The target is the mitochondrial enoyl-CoA hydratase domain-containing protein 3 from Rhabditida.

Target sequence: MLKISIRGFSTSTAARTLLDRELYQENSVVRFILNDKKMNTLSLAMIKELFAELKAIDKIEKVRSVVIAHNGKSFSAGHELKELTTESGTDKHNEIFNTCGDMMNFIRNMKVPVIAEVNGTAAAAGLQFVASCDVVVAGKSSRFLVPGQKLGLFCSTPGIALVRAVPKKVAMDMLLTAQPIDSEAALRAGLVSRVVDDDQVKFEALKVAEQIGQFSRSVTSLGKAFFYTQAELGTADAYRYGSRVMVGNLKLKDCQEGISAFIGKRHPEFEHSNDLVEETKKN

Starting minibinder: KTYSDLSDPDKFALEYEYSLLFLDDPDDFEEFLELIRTDPDFFDLVESDDFDIDDFYEYKKNR

In silico complex, binder last:
């Protein structure tokens, strides 16, 4: 029973790229592999390459989810420190942090879920990246930290993503002390969704992708967009808006197919389109 | 080229980044640092495109 292909299309012929790309589940799952051959720093080049790939994938309706994995024992060490010196200049510093923040916002706004596959260390902006993904699968040996205090560069932008994923006291302890947390602590705090043995991380991440791909893309996209939007509202406003979202969901053809299949005791056949049911009007 | 040929910022960046792989193993990190500072063949290995942290442990066994 093979529902997941571990052999995807490779970009290895582009020897100077910072990313490898694999396709799974009849090209419905795109797995990006951070692979700068070192610590997978989020250099400006890495951010630009990844952001461009994510934008391209978001336009492809067949795609149901994206997995972000890494080569080596570092998911990402955070920004490239050589780019943060005064020699690089303030214009480049602004570009680095603005482009990184734009990419993290884009991930939350993508039409499909993004799954972080972490089998190593995620530090600083690397942890920011993990925390900005929708689902996180981590190996037991993984470590998570925001160590900017060690450099005199407080992890303020990683803190944005961190406090939205874990309780404030956990976030502040990590930010102030620069101490790592392990996968069990990360799971307990809510930074990580699932923890498995290190040799099972890839398969578990692809299982998450497979589970997502069984459902309607249009419904998933609607739900993701509202989930992050309502989280920034007060409870009463969230419910007022949510009631309208629920009624809007009922108008999707895939939602009515799901209801019809349930009533008819059959398996639903989702089209994955954003098509709405037609209103019947009579003169 | 050896470790001593790196600029001070380059030494710092390299040591900082590799410390992230030894968070549970401070004695191993100290050994890693000693090798990179004193053994030009190991420094060349670390600087290669093919270096993985498991190579450090393999190099250690053969020392």
């Amino acid at each position: 029973m093979l529902k997941i292909s571990i052999r995807g299309f490779s970009t290895s012929t582009a020897a100077r790229t910072l990313l490898d790309r694999e396709l799974y589940q009849e090209n419905s799952v795109v797995r990006f592999i951070l692979n700068d051959k070192k610590m997978n720093t989020l250099s400006l080049a890495m951010i630009k390459e990844l952001f461009a790939e994510l934008k391209a994938i978001d336009k492809i309706e067949k795609v149901r989810s994206v997995v972000i994995a890494h080569n080596g024992k570092s998911f990402s060490a955070g920004h490239e420190l050589k780019e943060l010196t005064t020699e690089s200049g303030t214009d480049k510093h602004n570009e680095i942090f603005n482009t990184c923040g734009d990419m993290m916002n884009f991930i939350r706004n993508m039409k499909v879920p993004v799954i972080a596959e972490v089998n190593g260390t995620a530090a600083a902006a690397g942890l920011q990246f993990v925390a900005s993904c929708d689902v996180v699968v981590a190996g037991k040996s993984s470590r998570f930290l925001v160590p900017g205090q060690k450099l005199g560069l407080f992890c303020s932008t990683p803190g944005i993503a961190l406090v939205r994923a874990v309780p404030k006291k956990v976030a502040m302890d990590m930010l102030l002390t620069a101490q790592p947390i392990d996968s069990e602590a990360a799971l307990r705090a809510g930074l990580v969704s699932r923890v498995v043995d290190d040799d099972q991380v890839k398969f578990e991440a692809l299982k998450v992708a497979e589970q997502i791909g069984q459902f309607s893309r249009s419904v998933t996209s609607l739900g993701k967009a509202f989930f992050y939007t309502q989280a920034e509202l007060g409870t009463a406003d969230a419910y007022r808006y949510g009631s309208r979202v629920m009624v809007g969901n009922l108008k999707l053809k895939d939602c009515q197919e799901g209801i019809s299949a349930f009533i008819g005791k059959r398996h639903p056949e989702f089209e994955h389109s954003n098509d709405l049911v037609e209103e019947t009007k009579k003169n | 080229k050896t470790y001593s040929d790196l600029s001070d910022p380059d030494k710092f960046a390299l040591e900082y980044e590799y410390s992230l792989l030894f968070l549970d193993d401070p004695d191993d990190f100290e050994e890693f640092l000693e090798l990179i500072r004193t053994d030009p063949d190991f420094f060349d290995l670390v600087e290669s495109d093919d270096f993985d942290i498991d190579d450090f442990y393999e190099y250690k066994k053969n020392r």

Every structure and every effect on binding described here comes from computational prediction, not from measurement.

Problem: The first mutant combines L20W and D49E. The binder's Leu20, in helix 1, rests against the target's Ala77, Ala123 and Leu145, while its loop residue Asp49 grazes target Lys37 and Lys38. Is this a better binder than the starting design?

Solution: No, it is predicted to be far poorer, and the start remains the parent sequence. The mutant cannot be placed reliably on the target. Tryptophan may be too bulky for the leucine's site, though the two replacements cannot be separated.

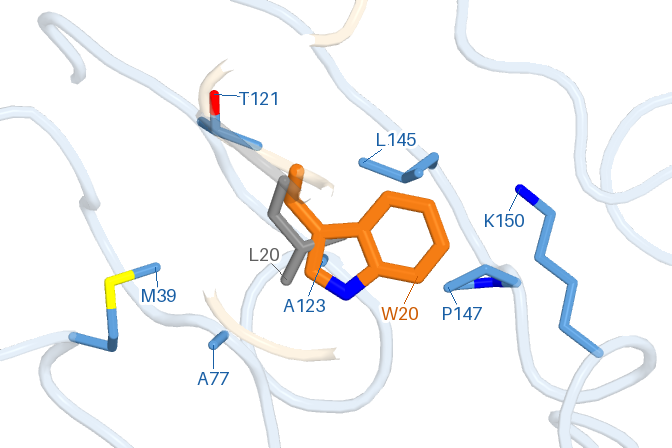
L20W near target Ala77, Ala123 and Leu145, with the old side chain in gray, the new one in orange and target residues in blue. Throughout, dashed lines are the polar contacts of just the one model drawn; some don't hold up in repeat predictions, and the text doesn't count them.

Problem: The binder's Glu47, in helix 3, and Ser48, in the following loop, make backbone hydrogen bonds to target Lys38. Does the E47M and S48D mutant lose or gain affinity?

Solution: Neither, by prediction, so the parent sequence stays. Asp48 keeps its backbone bond, while Met47 only brushes Lys38. These contacts run through the main chain, which may be why different side chains are tolerated.

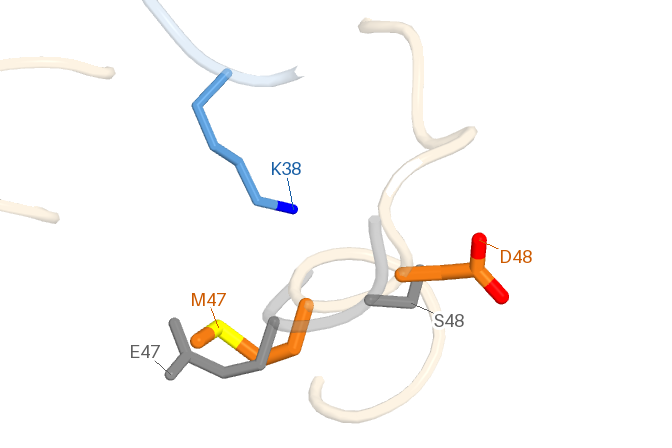
S48D and E47M beside target Lys38.

Problem: In helix 1, binder Leu21 lies against target Met39 and Lys73. What happens if L21F is paired with E47Q, at the position whose backbone bonds to target Lys38?

Solution: Predicted binding gets much weaker, and no dependable bound arrangement emerges. Since position 47 tolerates methionine, the likelier cause is a rigid phenyl ring fitting poorly where leucine sits.

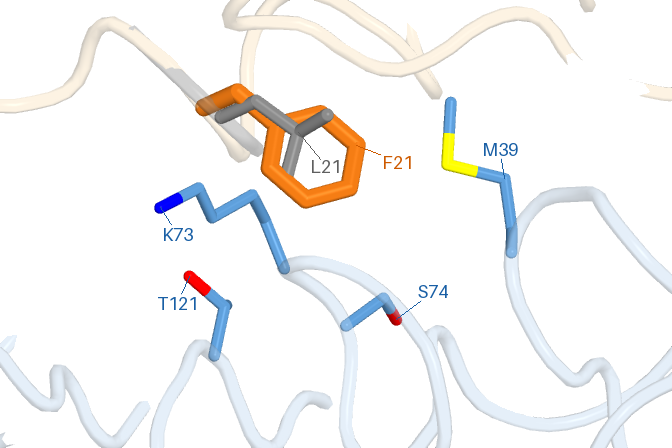
L21F with target Met39, Lys73, Ser74 and Thr121.

Problem: Binder Ala13, in helix 1, touches target Leu81, and binder Ile53, in helix 4, only just reaches target Lys73. Would A13Q with I53T hurt binding?

Solution: No, it is expected to help, and this mutant becomes the parent sequence. Gln13 hydrogen-bonds to target Glu80 and to the backbone of Lys82, while Thr53 still hardly meets Lys73. The binder's loop contacts also change: Asp49 leans on target Lys37, Asp50 bonds to the Lys37 backbone and to Asn71, and Asp52 loses its salt bridge to Lys73. The added hydrogen bonds may outweigh that loss.

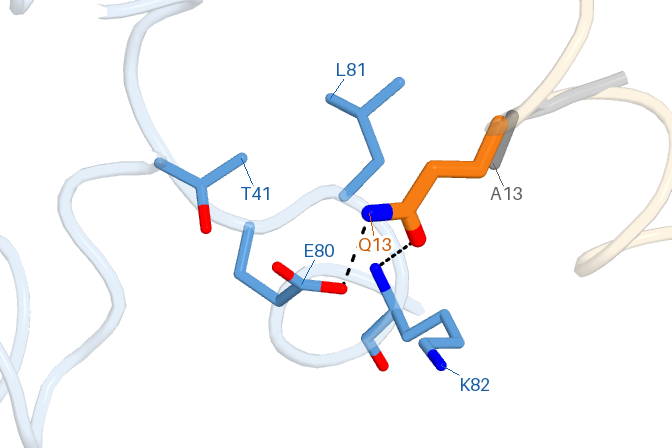
A13Q with target Thr41, Glu80, Leu81 and Lys82.

Problem: In the loop after helix 1, binder Leu23 contacts target Arg143, Leu145 and Pro180, and binder Asp24 forms a salt bridge with Arg143. Is L23W with D24Q enhancing, neutral or detrimental?

Solution: Strongly detrimental, as modelled. Trp23 holds on to Pro180 alone, Gln24 scarcely reaches Arg143, and binder Leu20 loses both Leu145 and its backbone bond to target Thr121. Removing the charge while adding bulk probably unseats this end of the helix.

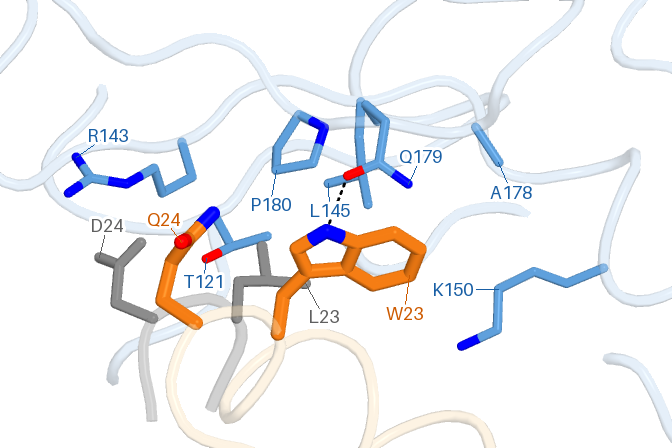
L23W and D24Q near target Arg143, Leu145 and Pro180.

Problem: Binder Gln13 hydrogen-bonds to target Glu80 and Lys82, while binder Thr53 skims target Lys73. Does Q13A with T53D make a better binder than the parent sequence?

Solution: Yes, it is predicted to bind better, and both replacements are carried forward. Ala13 gives up the glutamine's bonds, but Asp53 forms a salt bridge with Lys73. Binder Tyr16 gains a hydrogen bond to the backbone of target Ala77, and binder Glu17 and Leu20 reach target Thr41 and Met39, respectively. Meanwhile, Tyr16 leaves target Leu151, and binder Asp10 loses its bridge to Lys82. A negative charge facing Lys73 plausibly more than pays for the losses.

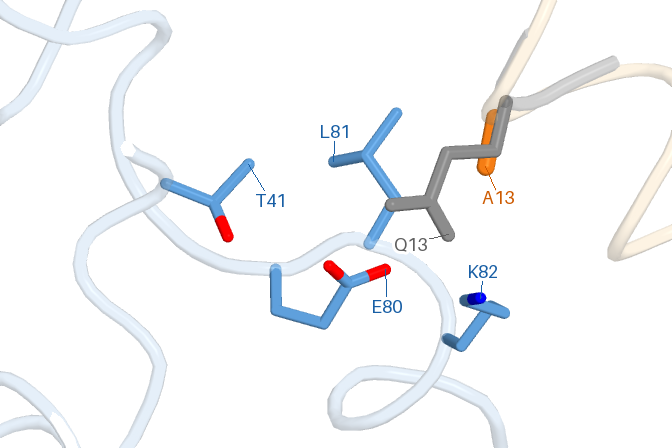
Q13A with target Thr41, Glu80, Leu81 and Lys82.

Problem: Binder Leu20 now nestles among target Met39, Ala77, Ala123 and Leu145, with its neighbor Leu21 against Met39 and Lys73. What happens with L20I and L21E?

Solution: Computed binding weakens sharply, leaving no trustworthy complex to inspect. Isoleucine branches closer to the backbone than leucine, and glutamate puts a charge beside the greasy Met39. Either could spoil the fit.

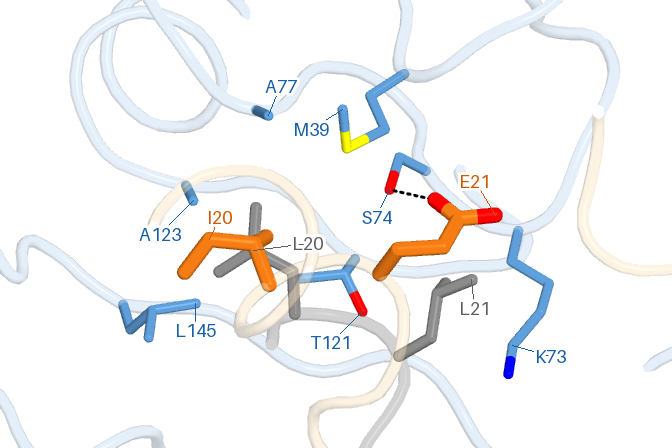
L20I and L21E near target Met39, Lys73, Ala77 and Leu145.

Problem: In helix 1, binder Asp10 lightly touches target Lys82. Binder Glu17 rests on target Met39 and Thr41, close to the like charge of target Glu80. Would D10N with E17K hurt?

Solution: Yes, it is predicted to hurt badly. Asn10 remains marginal, Lys17 keeps Met39 but not Thr41, and the binder's Phe12, Tyr16 and Tyr18 all lose contacts. Reversing the charge near Glu80 yields no salt bridge, and the helix seems to sit less well.

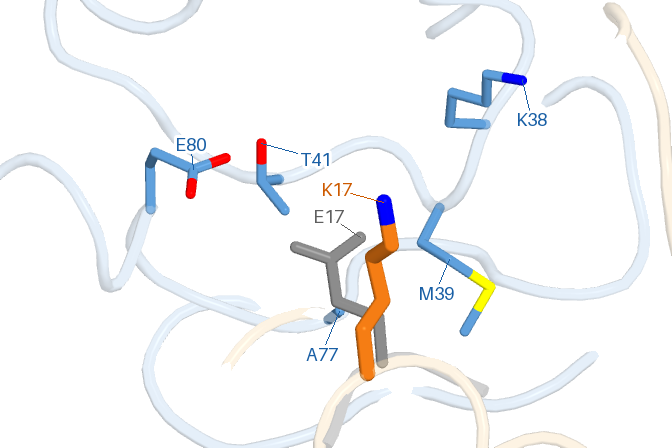
E17K with target Met39, Thr41 and Glu80.

Problem: Binder Asp28, in helix 2, has no lasting contact with the target, while loop residue Asp52 lies against target Lys73. How should D28L with D52T be classified: enhancing, neutral or detrimental?

Solution: Detrimental, by a wide predicted margin. Leu28 stays out of the interface and Thr52 still meets Lys73, so local contacts explain little. Farther off, binder Glu17 leaves target Met39 and Thr41. The loss of negative charge may matter against this lysine-rich site.

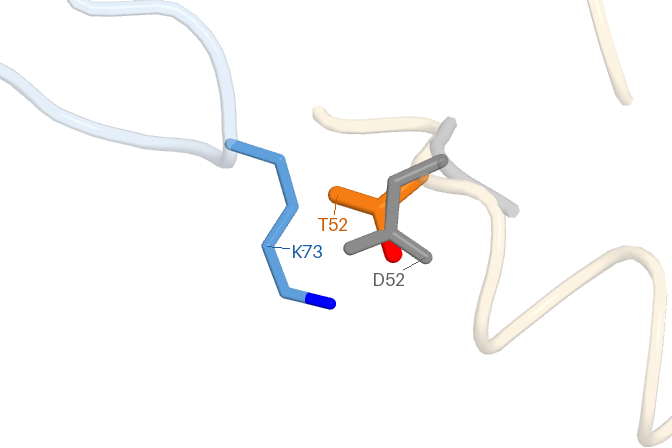
D52T beside target Lys73.

Problem: Binder Tyr16, in helix 1, presses on target Ala77 and Leu81 and hydrogen-bonds to the Ala77 backbone. Binder Asp24 pairs with target Arg143. Does Y16L with D24E lose or gain affinity?

Solution: It loses a great deal of predicted affinity, and its position on the target becomes uncertain. Leucine lacks tyrosine's ring and hydroxyl, while glutamate keeps the charge but changes its reach. Either difference could be responsible.

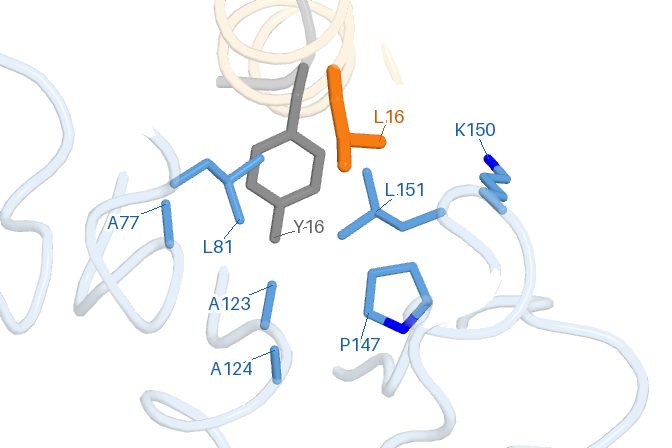
Y16L among target Ala77, Leu81, Pro147 and Leu151.

Problem: Binder Glu17 contacts target Met39 and Thr41, and binder Asp24 bridges to target Arg143. What happens if both turn aromatic, through E17Y and D24W?

Solution: Modelled binding gets far weaker. Tyr17 does reach target Thr41, Ala77 and Leu81, and bonds to the backbones of His79 and Leu81, while Trp24 lies on target Arg143 and Pro180. But the Arg143 salt bridge is gone, as is binder Tyr16's bond to Ala77, and the new contacts apparently cannot compensate.

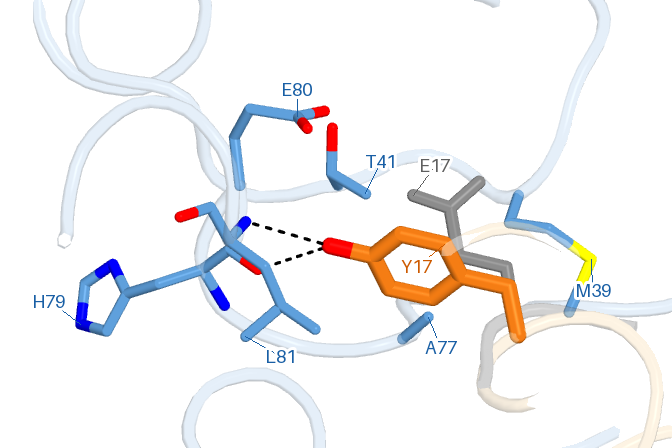
E17Y with target Thr41, Ala77, His79 and Leu81.

Problem: Binder Ala13 sits at the fringe of target Glu80, Leu81 and Lys82, a helical turn from where binder Glu17 meets target Met39 and Thr41. Would A13H with E17K hurt?

Solution: Yes, the prediction is much worse, with no convincing bound structure. E17K also appears in an earlier poor mutant, which makes it a suspect, but it is not tested alone and the histidine may contribute.

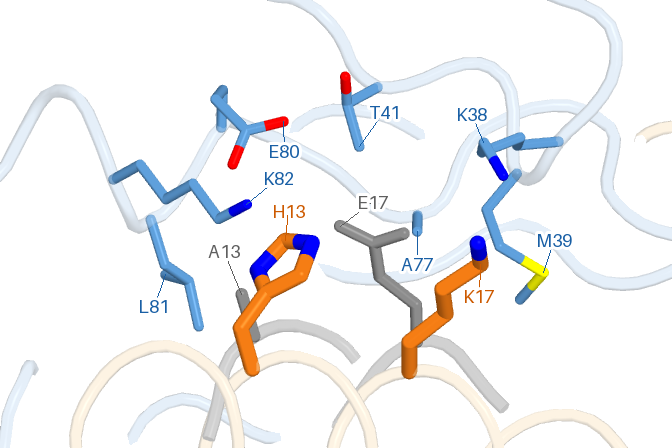
E17K and A13H near target Met39, Thr41, Glu80 and Leu81.

Problem: In the loop before helix 4, binder Ser48 makes a backbone bond to target Lys38, and binder Asp52 touches target Lys73. Is S48A with D52G enhancing, neutral or detrimental?

Solution: Highly detrimental to computed affinity. Ala48 preserves the backbone bond, whereas Gly52 has no persistent contact, and binder Glu17 loses target Thr41. Glycine removes a charge near Lys73 and may make the loop too flexible.

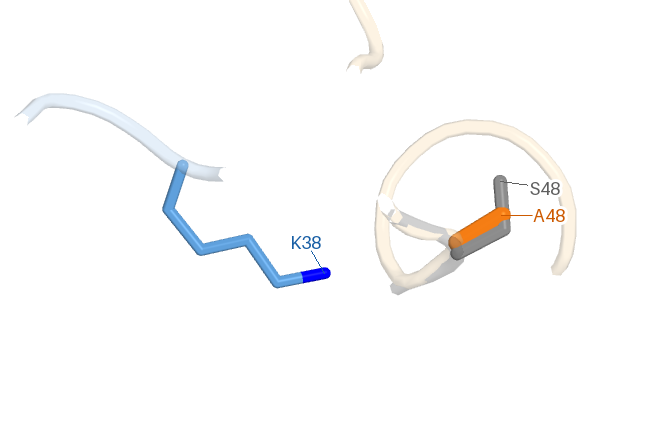
S48A beside target Lys38.

Problem: Binder Leu20 occupies the target patch of Met39, Ala77, Ala123 and Leu145, and binder Asp53 pairs with target Lys73. Is the L20Y and D53Y mutant a better binder than the parent sequence?

Solution: No, it is expected to be much poorer. Tyr20 keeps the leucine's partners and also lies against target Thr121 and Pro147, so a larger ring can be accommodated. Tyr53 touches Lys73 without a salt bridge, although binder Asp52 forms one instead. The lost charge, or a polar hydroxyl in a mostly nonpolar patch, may explain the drop.

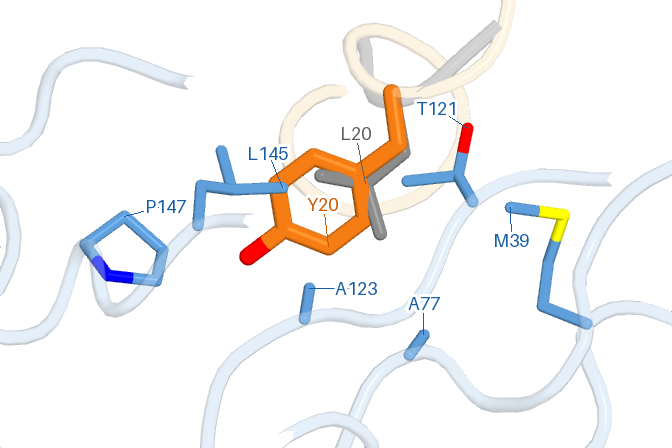
L20Y among target Met39, Ala77, Thr121, Ala123, Leu145 and Pro147.

Problem: The binder's Asp53 and Asp54, in helix 4, both form salt bridges with target Lys73. Does D53W with D54E lose or gain affinity?

Solution: It loses heavily in the prediction. Trp53 merely leans on the lysine, and Glu54, though still negative, no longer holds the target. This suggests that Lys73 needs well-placed carboxylates, with nearby charge alone falling short.

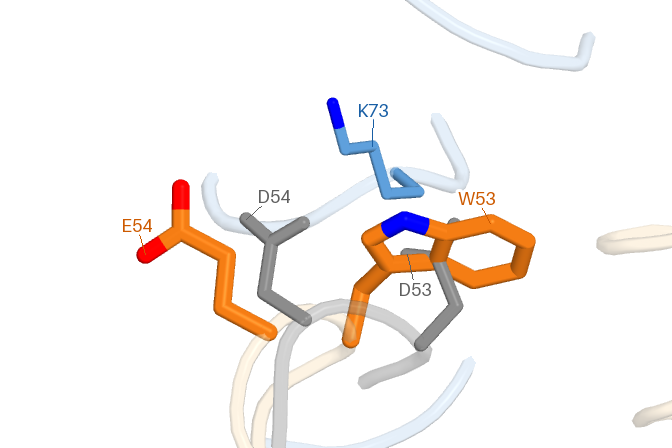
D53W and D54E beside target Lys73, with the old binder laid onto the new pose.

Problem: Binder Leu23 rests on target Arg143 and Leu145, and binder Glu47 bonds through its backbone to target Lys38. What happens with L23V and E47W?

Solution: Predicted binding falls steeply. Trp47 retains the backbone bond, but Val23 loses Leu145, and binder Leu20 slips off target Met39. Valine may be too short for this spot, though a cost from tryptophan cannot be excluded.

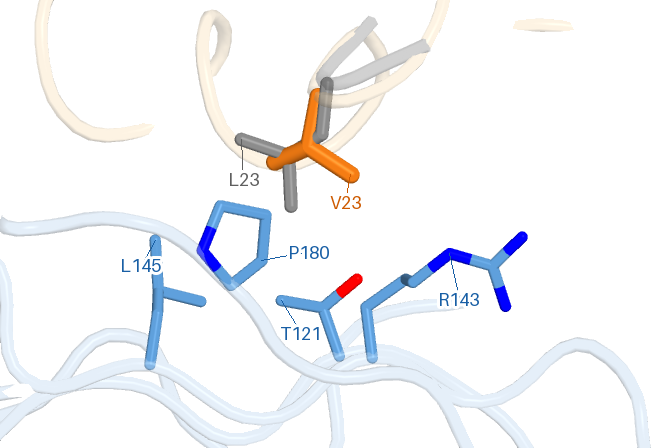
L23V with target Thr121, Arg143, Leu145 and Pro180.

Problem: Binder Glu17 lies on target Met39 and Thr41, while binder Asp53 bridges to target Lys73. Would E17H with D53W hurt?

Solution: Yes, it is predicted to hurt considerably. His17 trades Thr41 for target Leu81, Trp53 offers Lys73 only surface contact, and binder Tyr16 loses its bond to target Ala77. As with the other aromatic replacements at position 53, the missing carboxylate is a likely contributor.

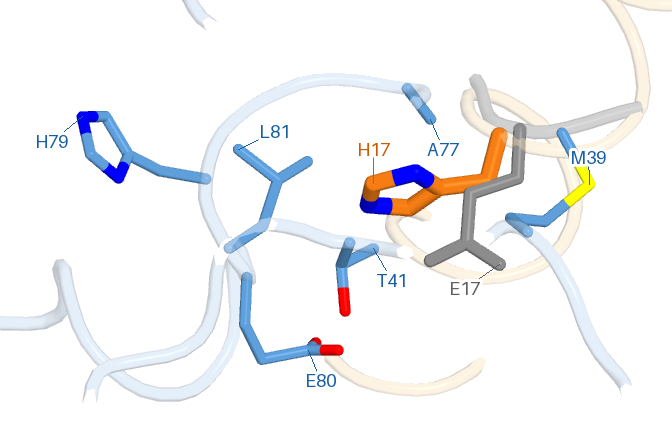
E17H with target Met39, Thr41, Glu80 and Leu81.

The best design overall is the parent sequence produced by Q13A and T53D: KTYSDLSDPDKFALEYEYSLLFLDDPDDFEEFLELIRTDPDFFDLVESDDFDDDDFYEYKKNR

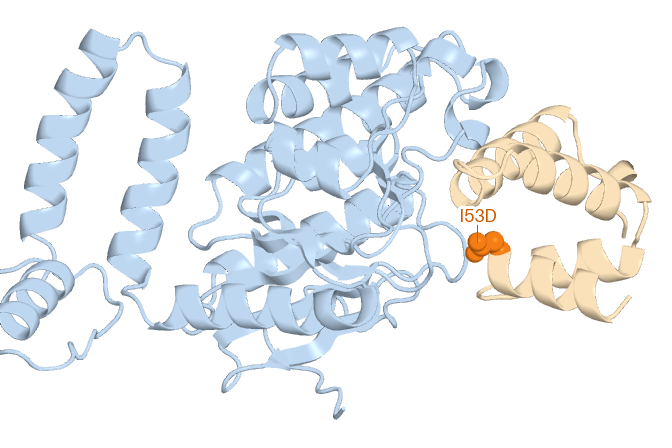
The whole final complex, with the target in pale blue, the binder in pale orange and the side chain that differs from the start as orange spheres.

Because position 13 returns to alanine, this design differs from the start only by I53D. It has a confidently modelled interface and is predicted to bind far better, so that comparison isolates the benefit of aspartate at position 53.

The predictions favor a binder that meets the target's positive charges with short acidic side chains: Asp53 and Asp54 at target Lys73, with Asp52 alongside, and Asp24 at target Arg143. They also favor leucines at binder positions 20, 21 and 23, covering the target surface around Met39, Ala123 and Leu145. Binder Tyr16 supplies a ring and a hydrogen bond at target Ala77, and binder Glu17 is worth keeping despite the nearby target Glu80. Binder positions 47 and 48 work through their backbones and appear more forgiving.

The changes to avoid, on these predictions, are reshaping those leucines and lengthening, neutralizing or reversing the key acidic residues, even when a large aromatic side chain adds contacts. These warnings come from paired replacements, so each is less certain than the preference for Asp53.